Scientist: A histidine stands out in this site, on a helix just past a loop cysteine. The target is a pyrin domain-containing protein from Carangaria, possibly just one domain of it.

Its sequence is: MQVSHLLLETLEELVDDDFRTFKWYLATDVLDGCRPIPKSRLDKASRTETVTKMIASYCHEPAVKVTVEILKSMNFNDDAEKLKNRYAENT

The starting binder, 64 residues long, is: QREFVRRFRRRLERASSRDLFRIYRREVERLEEEYPDYDEEFMLLVNLLASEVEEVERERRRQQ

The two are predicted to dock like this:
Amino acid sequence: MQVSHLLLETLEELVDDDFRTFKWYLATDVLDGCRPIPKSRLDKASRTETVTKMIASYCHEPAVKVTVEILKSMNFNDDAEKLKNRYAENT
Amino acid sequence: QREFVRRFRRRLERASSRDLFRIYRREVERLEEEYPDYDEEFMLLVNLLASEVEEVERERRRQQ
């Protein structure tokens, strides 16, 4: 399965309030070595647009890692582990 | 298979692993100039480039 689809499915499981919080983390604090995506690029972005911008900014593997870490920060540890495992199966 | 993807792949294969991300970002920045609205074509092309990076990284890990 394409990394973009894995990421999209992950973001689609978030309700809108949680998706808004996810975008806040993307704009504020991400992994060491990854620059946050400016808030102005995210504030009206759909889940699909957000996935595209993550892959454009970070490429596949770091985009997955950033997503995993944000989910952990939001206490969605099961979702984070699910994404991590699904990505590992695709590599 | 698209010609620009083949040229991009060749650039990755000639580069060290620490330069792969910089090469990727440079090409993505060129695409952003051509597709400023981040449309479906942009998403397709970015996924193709990102897949090439991932594949080169995977191949290099297998050779270690």

Colleague: That is target H60, and the binder meets the site mainly with its second and third helices. Every structure and outcome here is a model's prediction, untested by experiment. Each mutant is made from the best design so far, the reference, and compared with it.

Scientist: Binder Y24 hydrogen-bonds to the backbone of target I55 and rests against C59. Does Y24F improve affinity?

Colleague: No, predicted affinity drops. The ring still lies against C59 and adds target A56, but without a hydroxyl it cannot make the hydrogen bond, which probably explains the loss.

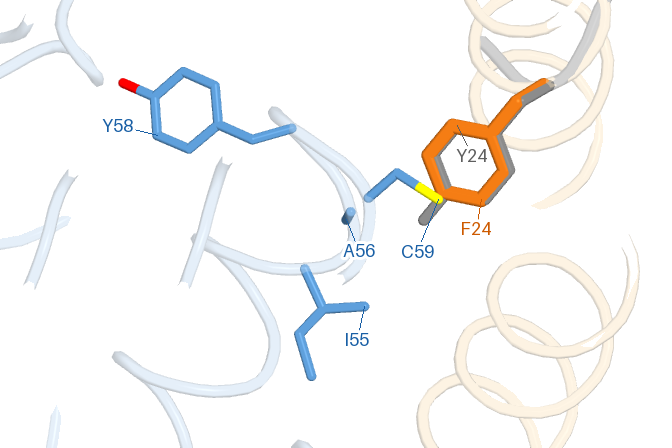
Y24F beside target I55, A56, Y58 and C59, with the old side chain gray, the new one orange and target residues blue. The close-ups each come from a single predicted structure, whose polar contacts are dashed; a bond that most other predictions lack is treated as absent in the text.

Scientist: Binder F21 lies against target S57 and Y58. Would F21R mature affinity?

Colleague: No, it erodes computed affinity. The arginine leaves those residues for target P62. A flexible, charged chain may fit this surface less well than a flat ring.

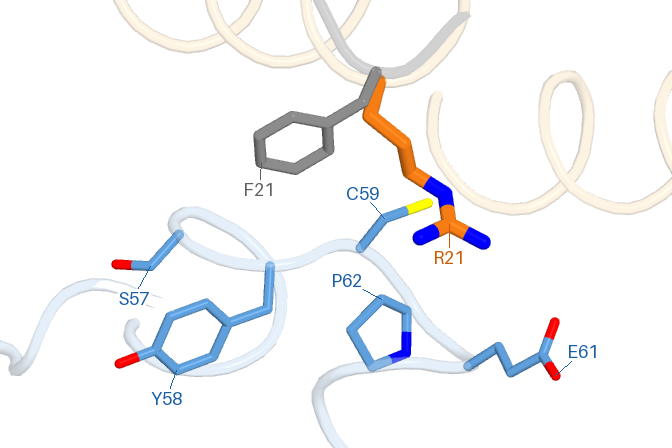
F21R with target S57, Y58, C59 and P62.

Scientist: Binder E54 hydrogen-bonds to target H60 and Y87. Is E54G tolerated?

Colleague: Yes, and predicted affinity even improves greatly. Glycine makes no lasting contact, but binder A50 now touches target C59. Perhaps the long glutamate costs more to accommodate than its hydrogen bonds repay. This mutant becomes the reference.

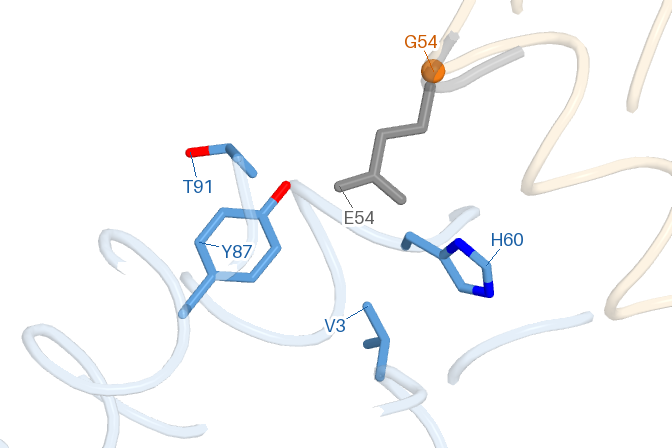
E54G with target V3, H60 and Y87.

Scientist: Binder N47 hydrogen-bonds to target H60, which binder S51 only grazes. Should I expect N47R/S51G to boost binding?

Colleague: No, expect a steep decline. R47 loses the hydrogen bond and merely brushes target S4 and H60, while G51 stays marginal. Arginine may be too long here, and glycine may loosen the helix, but their effects cannot be separated.

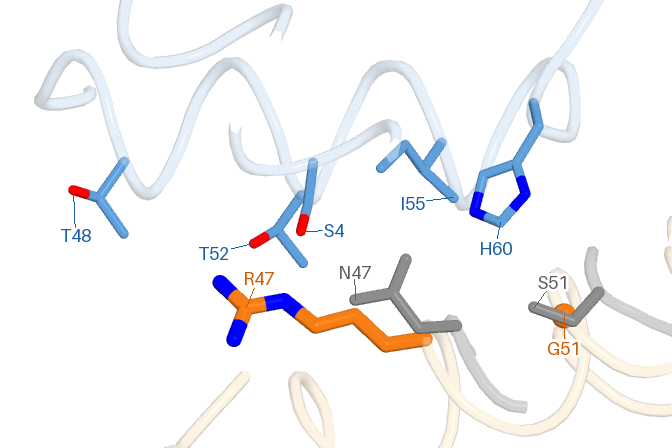
N47R/S51G with target S4, T52, I55 and H60.

Scientist: Binder Y38, in a loop, hydrogen-bonds to target R41 and leans on K53. Binder A50 sits against target C59 and H60. Does Y38Q/A50N gain or lose affinity?

Colleague: It is predicted to lose a great deal. No reliable binding arrangement emerges, so there are no new contacts to read. Losing the aromatic ring or crowding the alanine's place could each be responsible.

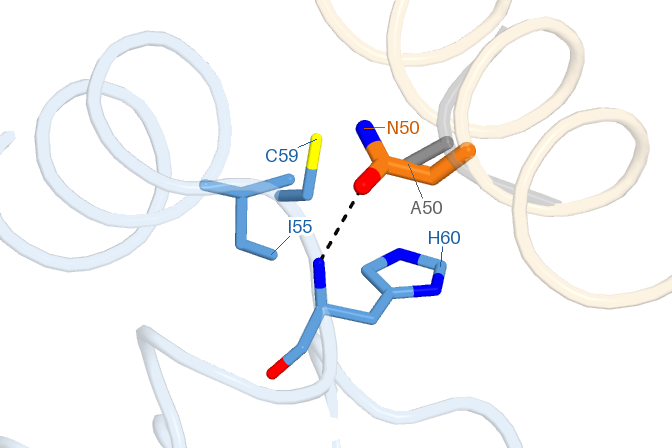
A50N with target I55, C59 and H60.

Scientist: Binder E32 forms a salt bridge with target R41, and binder S51 skims H60. Would E32Q/S51G compromise the binder's hold?

Colleague: Yes, the modelled hold weakens sharply. Neutral Q32 finds no steady partner, and G51 still only skims H60. The missing charge pair is a plausible cause, though S51G appears in the earlier steep decline too and may contribute.

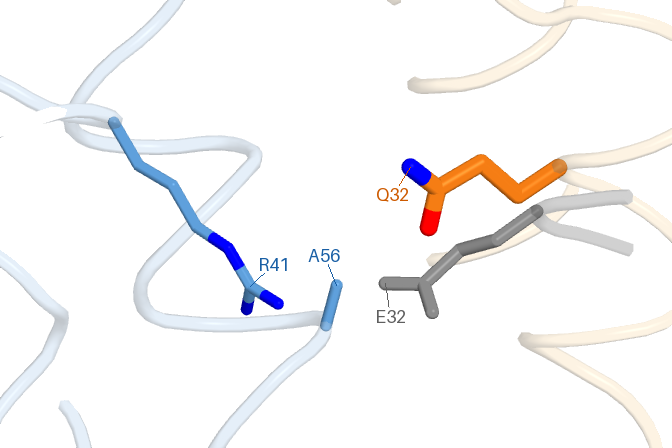
E32Q with target R41 and A56.

Scientist: Binder F42 covers target T52 and A56, and binder N47 has its hydrogen bond to H60. Does F42V/N47T improve affinity?

Colleague: No, predicted affinity falls a long way, and the binder has no convincing placement. Both new side chains are shorter and branch near the backbone, which could cost reach and helix stability. Neither can be singled out.

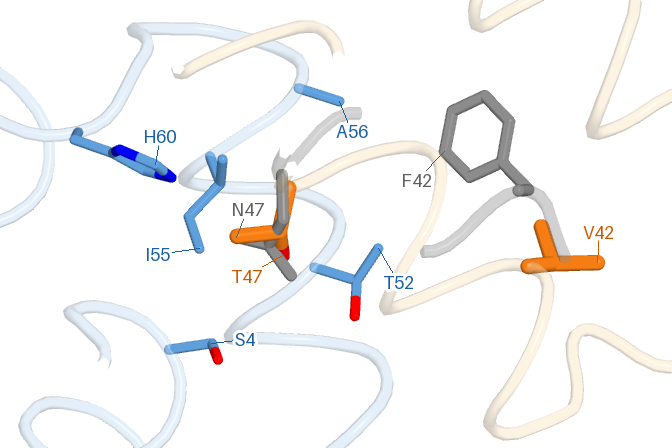
F42V/N47T with target S4, T52, A56 and H60.

Scientist: Binder F21 rests on target S57 and Y58, while binder G54 has no regular partner. Would F21H/G54D count as affinity-maturing?

Colleague: Yes, it matures predicted affinity. H21 settles against target C59 and P62. D54 both nestles against H60 and hydrogen-bonds to it, although binder A50 loses its C59 contact. Histidine keeps a flat ring, and aspartate may serve H60 without glutamate's extra length. The credit belongs to the pair, and both changes enter the reference.

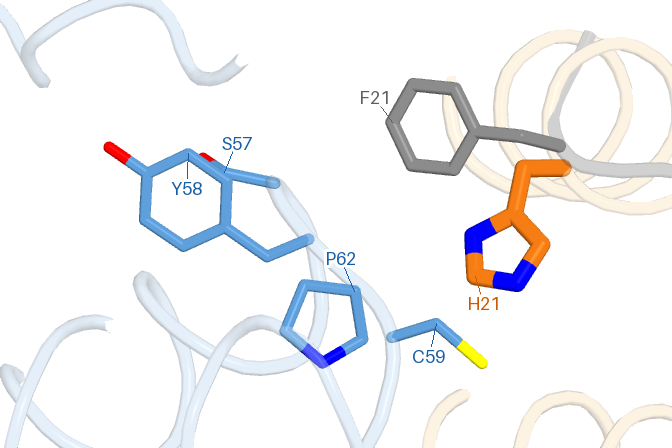
F21H with target S57, Y58, C59 and P62.

Scientist: Back to binder E32 and its salt bridge with target R41. Is E32R tolerated without loss of affinity?

Colleague: No, computed affinity is lost. R32 puts a positive charge close to R41. Binder R25 also gives up its hydrogen bond to the backbone of target A56 and its contact with S57. Repulsion replacing attraction is the likely cause, consistent with the decline of the mutant carrying E32Q.

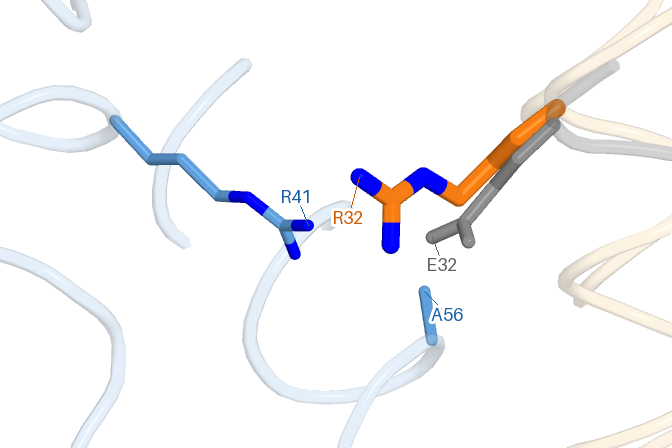
E32R with target R41 and A56.

Scientist: Binder E57 sits near target E61, another negative charge. Should I expect E57H to boost binding?

Colleague: No, expect essentially no change. The like-charge pairing disappears, but H57 makes no lasting contact. Binder H21 trades target P62 for Y58, and binder N47 gains a hydrogen bond to target S4. The repulsion may have cost little to begin with. The reference keeps E57.

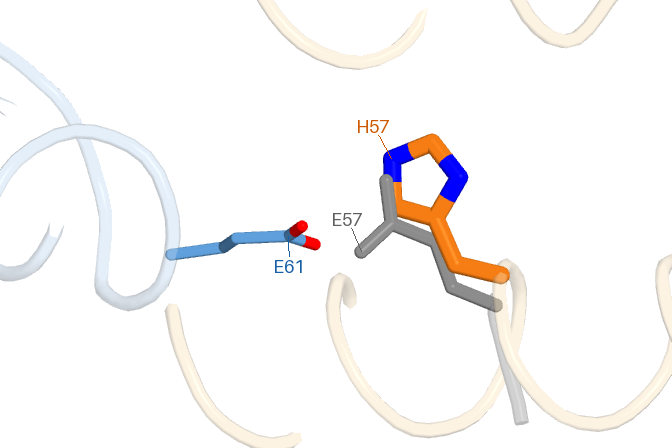
E57H with target E61.

Scientist: Binder Y24 still has its hydrogen bond to the target I55 backbone and its contact with C59. Does Y24I gain or lose affinity?

Colleague: It loses heavily in the prediction. Isoleucine hardly reaches target A56 and C59, and the binder shifts. Binder R25 lets go of A56 and S57, H21 moves from P62 to S57 and Y58, and Y38 picks up T48. Together with Y24F, this suggests that both ring and hydroxyl help seat the binder.

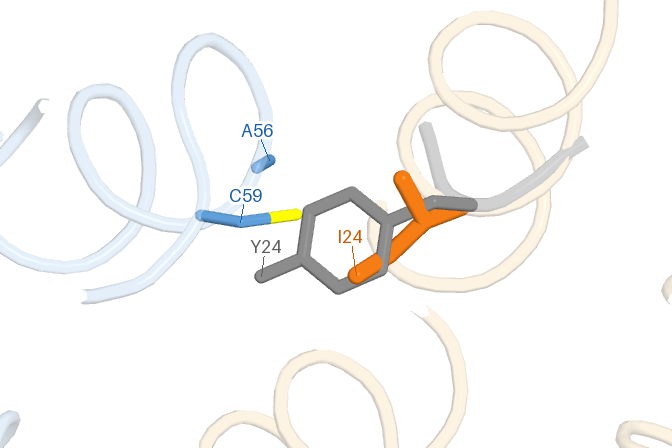
Y24I with target A56 and C59, the old binder overlaid on the new pose.

Scientist: Binder A50 lies against target H60. Would A50R compromise the hold?

Colleague: Yes, the predicted hold suffers badly, with no dependable docking arrangement. A spot that fits a methyl group probably lacks room for arginine. Crowding could also explain the mutant carrying A50N.

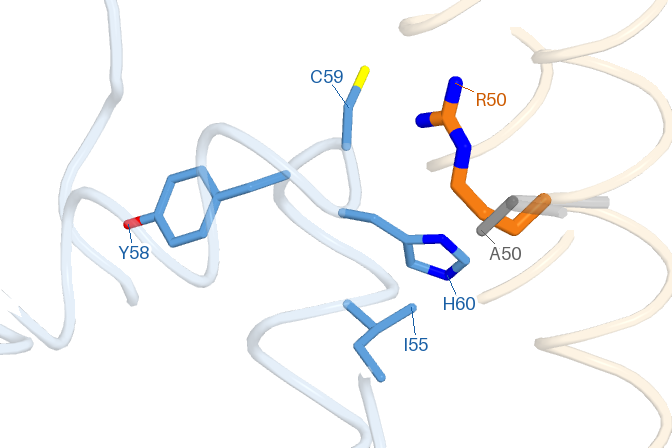
A50R with target I55, C59 and H60.

Scientist: Binder F42 contacts target T52 and A56, and binder D54 sits against H60 with a hydrogen bond. Does F42Y/D54E improve affinity?

Colleague: No, modelled affinity drops steeply. Y42 keeps T52 but loses A56, and E54 hydrogen-bonds to target H60 and Y87, as it does in the starting design. Binder Y38 loses target R41 and K53, while R25 adds packing against A56. The large gain from E54G makes glutamate suspect, but the new hydroxyl at 42 could also disturb the fit.

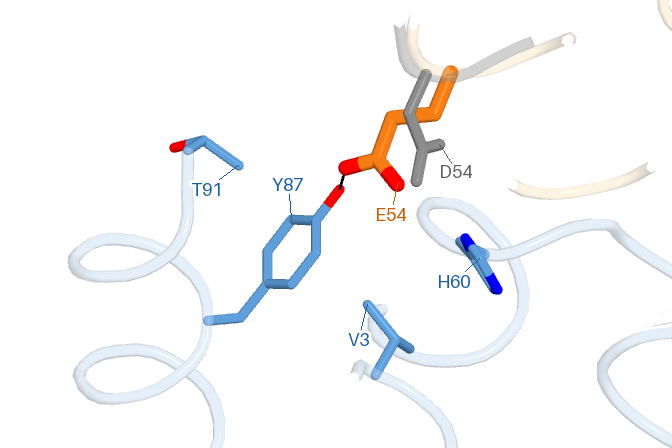
D54E with target V3, H60 and Y87.

Scientist: Take binder F42 again, over target T52 and A56, along with N47, hydrogen-bonded to H60. Would F42H/N47S mature affinity?

Colleague: No, it severely erodes predicted affinity. H42 touches only T52, while S47 hydrogen-bonds to H60, with backbone involved as well. The binder shifts: its R25 loses target A56 and S57, and H21 loses P62. Fresh contacts from binder Y24, Y38 and M43 apparently fail to compensate. A polar ring may suit this patch poorly, or the short serine may draw the helix out of place.

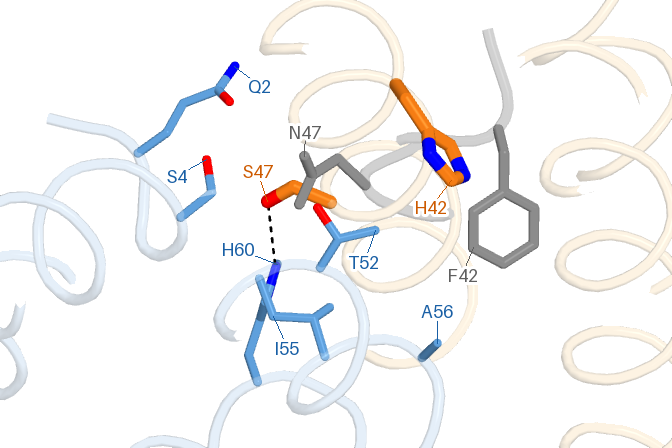
F42H/N47S with target S4, T52, A56 and H60.

Scientist: Is A50Y tolerated, given that the binder's alanine rests on target H60?

Colleague: No, much of the computed affinity is lost, and the binder finds no credible position. Since asparagine, arginine and tyrosine differ so much chemically, their greater size is the simplest shared explanation, though asparagine comes with a second change.

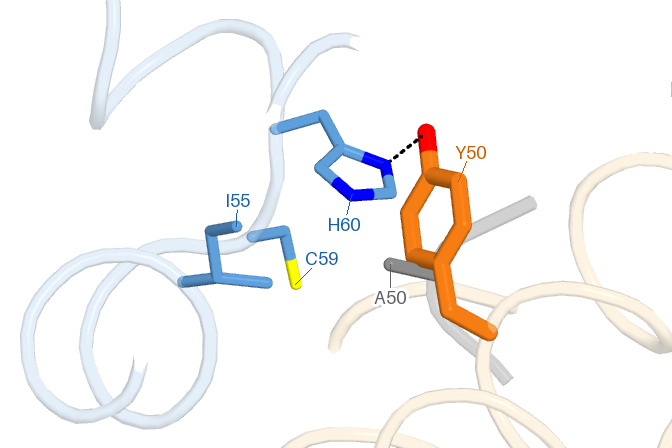
A50Y with target I55, C59 and H60.

Scientist: Binder M43 lies against target T48 and T52, and binder S51 just brushes H60. Should I expect M43A/S51Q to boost binding?

Colleague: Yes, a boost is predicted. A43 retains only T52, and Q51 hardly touches H60, so the contacts don't explain the gain. Alanine may relieve crowding, and glutamine generally favors a helix more than serine does, but neither change is isolated. Both join the reference.

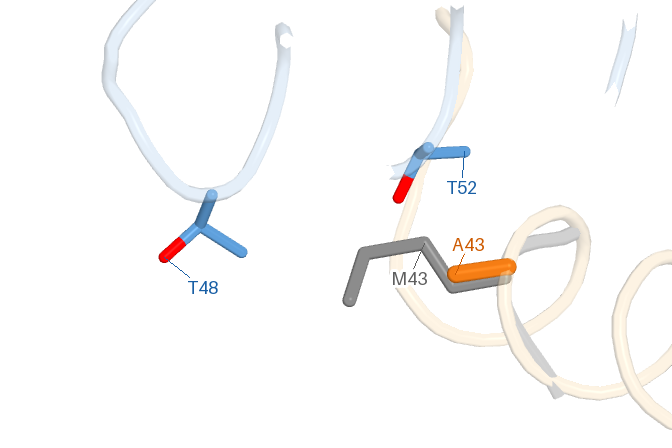
M43A with target T48 and T52.

Scientist: Which design comes out best overall?

Colleague: That one, which carries F21H/M43A/S51Q/E54D relative to the start. Its predicted binding is far better, and its modelled interface is confident.

Its sequence is: QREFVRRFRRRLERASSRDLHRIYRREVERLEEEYPDYDEEFALLVNLLAQEVDEVERERRRQQ

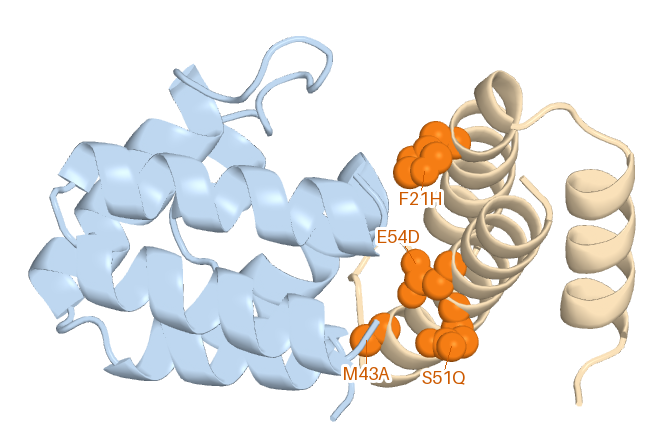
The whole final complex, with the target pale blue, the binder pale orange and side chains that differ from the start as orange spheres.

Scientist: So what does this target want from a binder?

Colleague: The predictions favor a close fit along target T52 to H60, with an acidic partner for target R41. On the binder, the clearest preferences are tyrosine at 24 for the I55 backbone and C59, glutamate at 32 for R41, and a small alanine at 50 against H60. At 54, glycine does much better than glutamate, and the best design has a short aspartate bonded to H60, along with histidine at 21.

They also favor keeping binder F42 over target T52 and A56, N47 bonded to H60, and Y38 beside R41 and K53, though that evidence comes from paired changes, as does the case for A43 and Q51. Binder R25, V28, V46 and V53 complete the interface but are never varied.

The changes to avoid, by these predictions, are bulk at binder 50, arginine at 21 or 32, glutamate at 54, removal of the hydroxyl or ring at 24, and possibly glycine at 51. Around target H60, side-chain length appears to matter more than making every available hydrogen bond.